# Designing a minibinder against a DUF3833 domain-containing protein

Target, a DUF3833 domain-containing protein: MVARFCLAGLALAVSVQGSSAAAVQVRPYPSKLVLEDFFRGPLRAEGVFFNTRDGSRRGIEVAMRGRWDGRTLTLREDFVYSDGERDRKTWRFTKTGDGVYVGTREDVIGTADVRQDGDAVKLSYTARVRTAAGSSYDIRFADLLRKTGPRAVINTADLSWLFFPVGKAELRIRRAR

Starting minibinder: MSLLEKMKAQLEELEGDEPLPPEKRARYFPVLIEGHARLEAGELSPEEREWYKRYAKAMRKDLRRQ

The two are predicted to dock like this:
Amino acid sequence: MVARFCLAGLALAVSVQGSSAAAVQVRPYPSKLVLEDFFRGPLRAEGVFFNTRDGSRRGIEVAMRGRWDGRTLTLREDFVYSDGERDRKTWRFTKTGDGVYVGTREDVIGTADVRQDGDAVKLSYTARVRTAAGSSYDIRFADLLRKTGPRAVINTADLSWLFFPVGKAELRIRRAR
Amino acid sequence: MSLLEKMKAQLEELEGDEPLPPEKRARYFPVLIEGHARLEAGELSPEEREWYKRYAKAMRKDLRRQ
């Protein structure tokens, strides 16, 4: 019972531990994250999901490919988790105003609220997660995406179930080119 | 043990100032899940409902410390 509720299958994870934070040099680049400018073509991400319920960590790697058609950013995501589980999801972000999008994904209930907040982008959504036992849980995601370099973004997320904090994630995302 | 007995047995530790060890939190969280499921189904007695409210509050506090 307990192991099956561990939220296995929740996407999005936290960073590879880096020791170099103190050495960052400032370089000229646009600091504002614009989703359709950054998430185009091939990208790769890696990180970790931290399960606050049992203290476990789950590594995640994501191969991404983004395409902008002038109105909708389509972002295909291929997930590989450290326990060998794999998944595929496709985000669609439809721009509805300056810095405002409505997002959809296969596991998202309703839509995701996606908006510019200063230089960062925030996503708020609920995703339905199914366990191996056939149970399902609605998990609220609060994601923050922020540029950390000209071709780099950090994505942090807080996950909750019924307002209980159940996980945290951090992904380092890099454009291939 | 019944849901009520489990909640009563665990609550003092959950309400304490020290974070639960992860292995205990992993064992206790399913009690929260059962309590919620029964609450949504209208299956909790008035006593169970009051204990569940305290239990849920304590668990949320412990989770926030992580």

All structures and changes in binding were predictions, not measurements.

## Binder helices 2 and 3

The first mutant, R25->K + P30->V + H36->L + R60->Y, was predicted to bind far worse than the starting design. Originally, binder R25 hydrogen-bonded to the backbone of target T52, and binder R60 to that of target L162 and F163, while binder H36 lay against target W161 and L162. Lysine and tyrosine may have replaced arginine's branched hydrogen-bonding group poorly, but the mutant could not be placed reliably on the target.

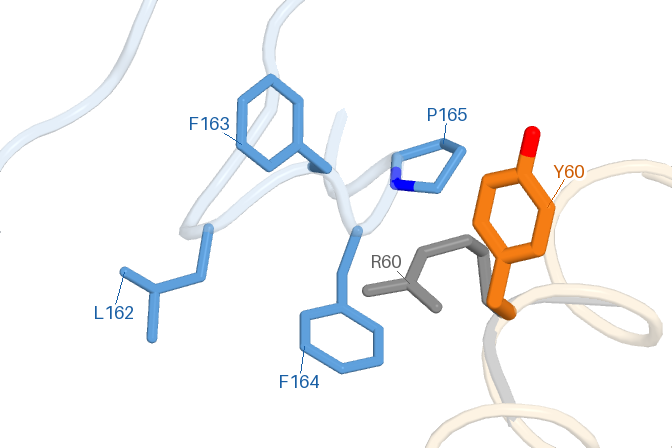
R60->Y overlaid on the earlier pose, with the old side chain gray, the new one orange, and target L162, F163, F164 and P165 blue. In every panel, a dashed line is a polar contact in that particular model; the description keeps to bonds found in a majority of the models.

Introducing R25->W + F29->N + A56->V + R60->D sharply lowered predicted affinity. Binder F29 had nestled against target R53, W161 and V166, a largely nonpolar setting that asparagine probably suited badly. Both hydrogen-bonding arginines were also removed, and without a dependable bound structure the cause stayed uncertain.

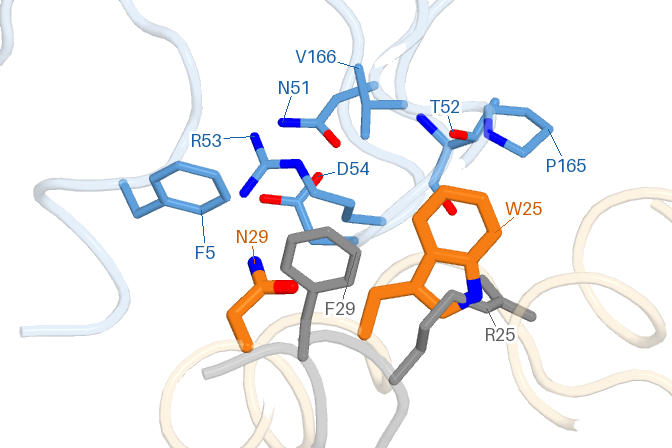
F29->N + R25->W overlaid on the earlier pose, near target T52, R53, D54 and V166.

With P30->I + L32->E + Y52->F + A56->L swapped in, the design ended up a much weaker predicted binder, with no clear binding position. Binder L32 had touched target W161 and F164, and binder A56 also met that phenylalanine. A charge beside these rings, or extra bulk replacing alanine, could have disturbed the fit.

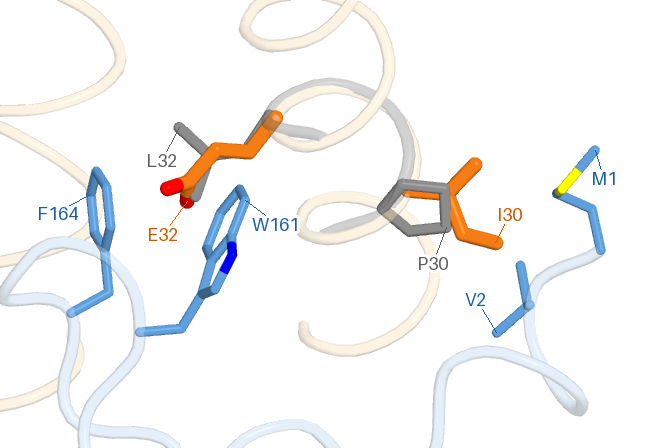
L32->E + P30->I overlaid on the earlier pose, near target M1, V2, W161 and F164.

Swapped into the incumbent, still the starting design, F29->P + A56->Y severely impaired modelled binding. No trustworthy complex emerged. Proline removed an interface ring and, lacking a backbone NH, may have distorted helix 2, while tyrosine may have crowded target F164.

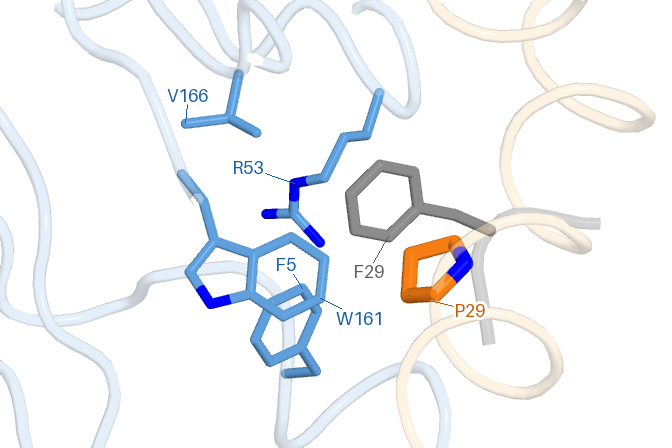
F29->P overlaid on the earlier pose, near target R53, W161 and V166.

## The flank of helix 2

The P30->D + E40->A mutant showed better predicted binding and became the incumbent. Binder P30 had grazed target V2, whereas D30 brushed target R53. Binder position 40 made no lasting contact before or after, and binder F29 now also reached target F164. Aspartate's attraction to arginine or alanine's preference for helices might have helped, but neither edit was tested alone.

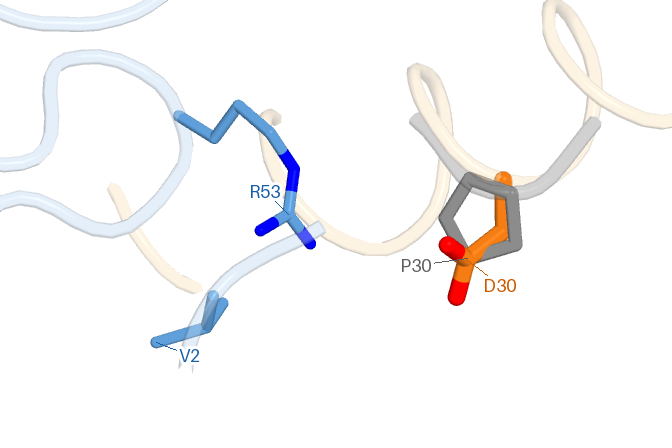
P30->D with target V2 and R53.

## The contacts with the target's loops and strands

For P22->H + H36->N + R60->E + R64->A, computed binding deteriorated greatly relative to the new incumbent. Binder H22 added contact with target G55, and N36 kept the histidine's partners. Binder E60 still lay against target F164 but lost the hydrogen bond to the F163 backbone, as expected of a side chain with no donor. Binder A64 only skimmed target P165, and unedited R25 lost its bond to target T52.

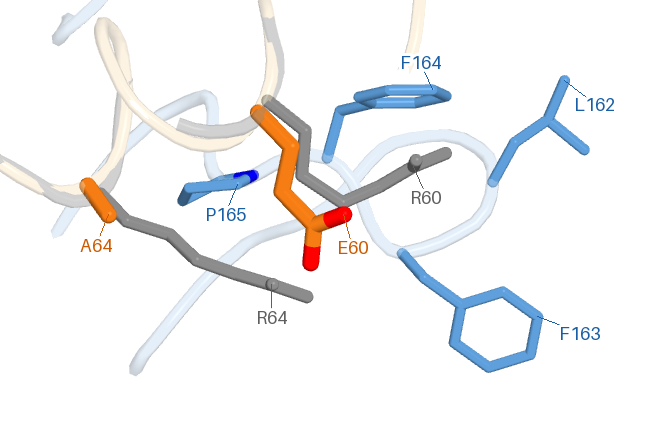
R60->E + R64->A with target L162, F163, F164 and P165.

Next came P22->M + F29->L, and predicted binding worsened markedly. Binder P22 had rested on target D54, and binder F29 had spanned target R53, W161, F164 and V166. Leucine is hydrophobic but may not have covered that surface as a flat ring did. The mutant's placement was uncertain, and methionine could also have been responsible.

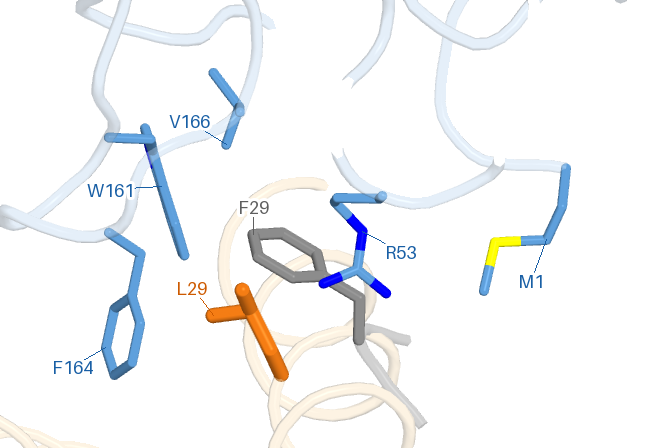
F29->L with target R53, W161, F164 and V166.

Introducing R25->M + A26->L + A56->V + L63->Q greatly reduced expected affinity. Binder M25 made no stable contact, L26 lost alanine's backbone-to-backbone hydrogen bond with target R53, and Q63 no longer reached target T52. Binder V56 scarcely met target F164, although M59 gained contact there. Binder P22 and R64 also lost their packing, and R60 its hydrogen bond, suggesting that the whole interface had shifted.

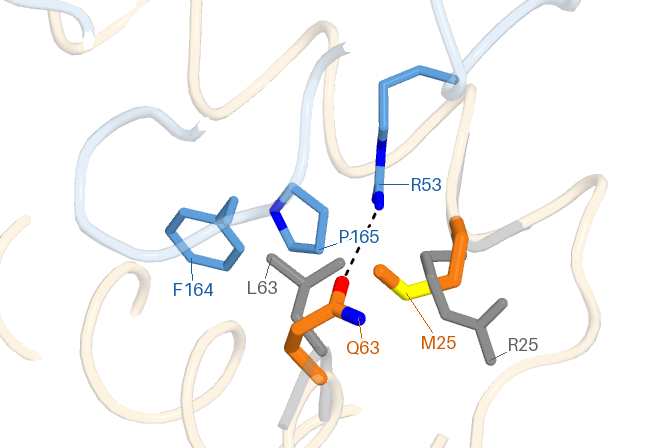
L63->Q + R25->M with target R53, F164 and P165, the old binder overlaid on the new pose.

With E5->D + A26->I + A40->E + A56->S swapped in, the design ended up a weaker predicted binder. Binder positions 5 and 40 had no regular partners, and S56 still touched target F164. Like leucine before it, I26 lay against target R53 and D54 without the backbone hydrogen bond, so bulk there may have held the chains apart. Binder R25 also lost its bond to target T52, and F29 its contact with target F164.

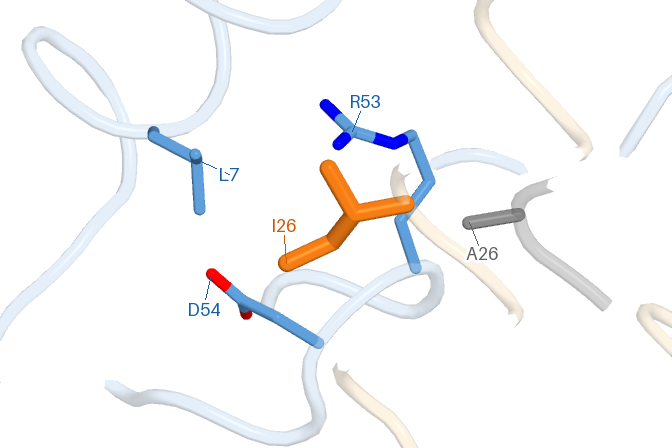
A26->I with target L7, R53 and D54.

Swapped into the incumbent, F29->D + D30->E badly impaired predicted binding and left the bound arrangement unresolved. Binder D30 had been peripheral, so the likelier cost was trading the central F29 ring for a charge beside target W161, F164 and V166.

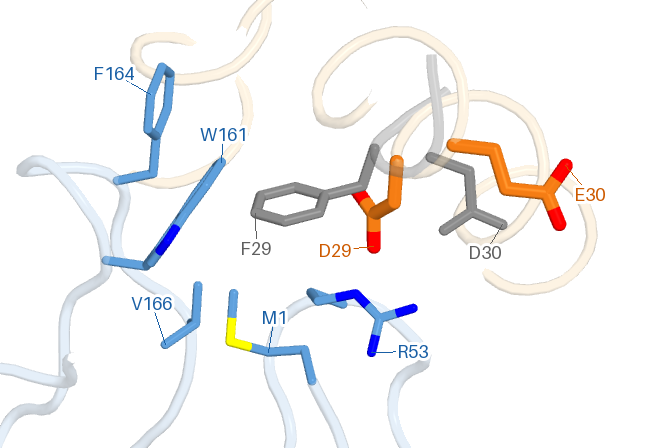
F29->D + D30->E overlaid on the earlier pose, near target R53, W161, F164 and V166.

The R25->A + F29->S + L32->M + L63->W mutant showed far poorer modelled binding, with no convincing placement. Alanine and serine removed the binder's R25 donor group and F29 ring. Binder L63 had fitted among target T52, F164 and P165, where tryptophan may have been too large.

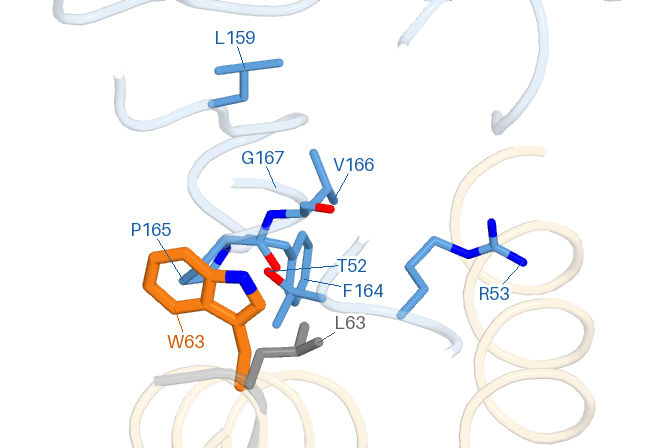
L63->W overlaid on the earlier pose, near target T52, F164 and P165.

## The interface rim and the scaffold behind it

For P22->M + M59->L, predicted binding deteriorated steeply relative to the incumbent. Locally, little explained this: binder M22 kept target D54 and added G55, while L59, like the methionine it replaced, only grazed target F164. Elsewhere, the hydrogen bond to target F163 passed from binder R60 to R64, and binder L63 and Q66 left target T52, suggesting that helix 3 had moved.

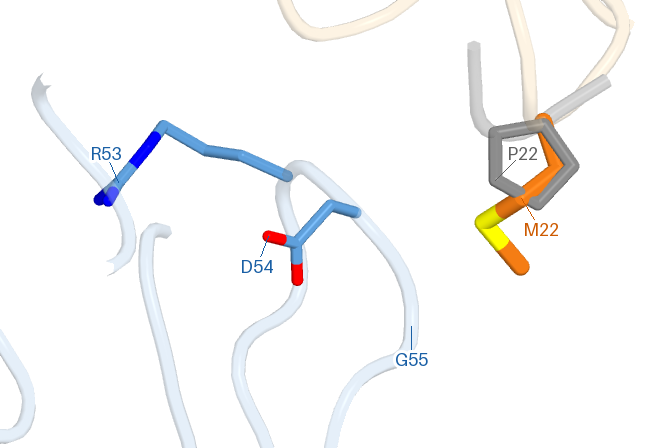
P22->M with target R53, D54 and G55.

Next came Q10->F + E13->D + K61->R + D62->E, and predicted binding improved, so all four edits were carried forward. None of these binder positions, in helices 1 and 3, consistently touched the target before or after. Binder R25 exchanged packing against target R53 for a hydrogen bond to its backbone, and F29 lost contact with target F164. The benefit may have been indirect, and the contacts did not reveal its source.

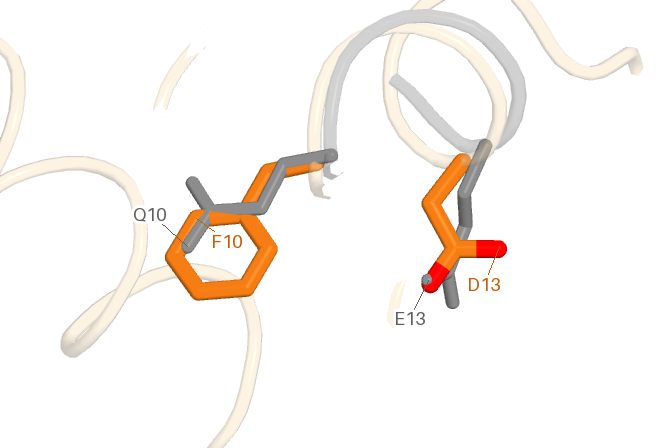
Q10->F + E13->D, the old binder overlaid on the new pose, with no target residue near enough to draw.

## Helix 3 against target F164 and P165

Introducing P22->A + R25->Y + R60->L + L63->F into this incumbent drastically lowered computed affinity. Binder R25 had bonded to the backbone of target T52 and R53, and binder R60 to that of target F163. Losing both arginines plausibly released both target loops, though no reliable structure was available to show it.

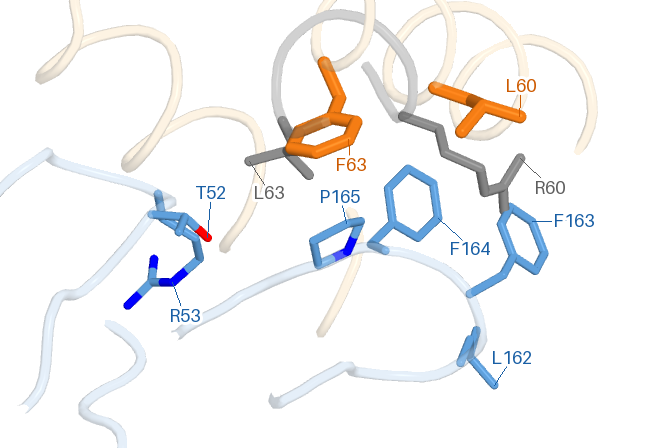
L63->F + R60->L with target T52, F163, F164 and P165.

With H36->N + L63->Y swapped in, the design ended up a far weaker predicted binder, without a well-defined complex. Binder N36 had kept contact with target W161 and L162 in an earlier mutant, which tentatively pointed to the tyrosine. Its ring may not have fitted leucine's space, although that earlier mutant had also fared badly.

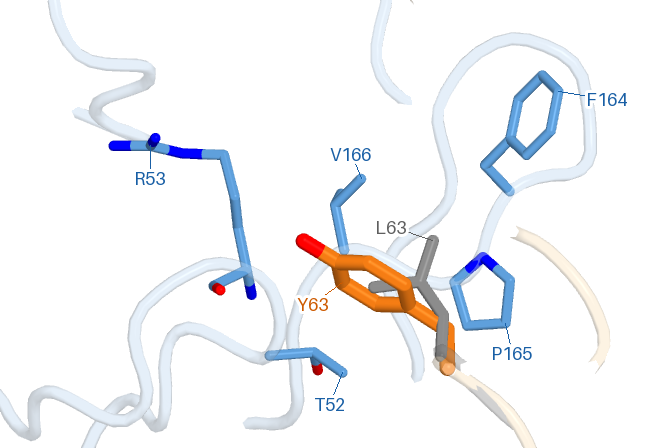
L63->Y overlaid on the earlier pose, near target T52, F164 and P165.

## The whole interface

The best design carried P30->D + E40->A and Q10->F + E13->D + K61->R + D62->E. It was predicted to bind far better than the start, with a confidently modelled interface.

Final minibinder: MSLLEKMKAFLEDLEGDEPLPPEKRARYFDVLIEGHARLAAGELSPEEREWYKRYAKAMRRELRRQ

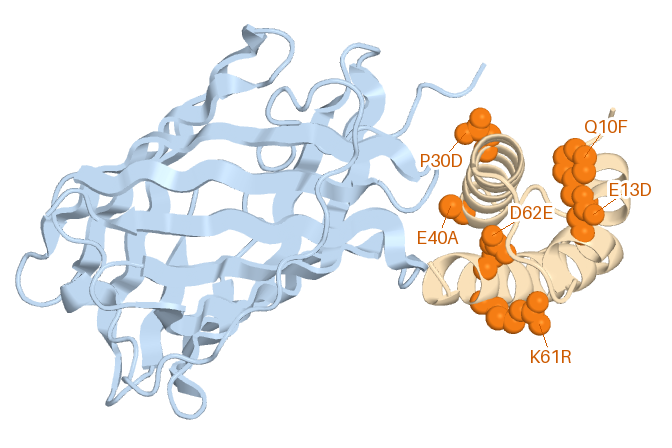
The final complex, with the target pale blue, the binder pale orange, and side chains differing from the start as orange spheres.

The predictions favored a largely nonpolar binder face, formed by F29, L32, I33, H36 and A56, over target W161, L162, F164 and V166. Around it, they favored arginines at binder positions 25 and 60 to bond with the target's loop backbones, a small residue at 26, and leucine at 63. Binder P22, R64 and Q66 completed the rim against target D54, P165 and T52, respectively.

They disfavored mutants that replaced binder P22, R25, F29 or R60, enlarged A26 or A56, or put an aromatic ring at 63. Because edits always came in groups, each preference remained an inference. Both predicted gains left the main contact residues in place and changed only their surroundings.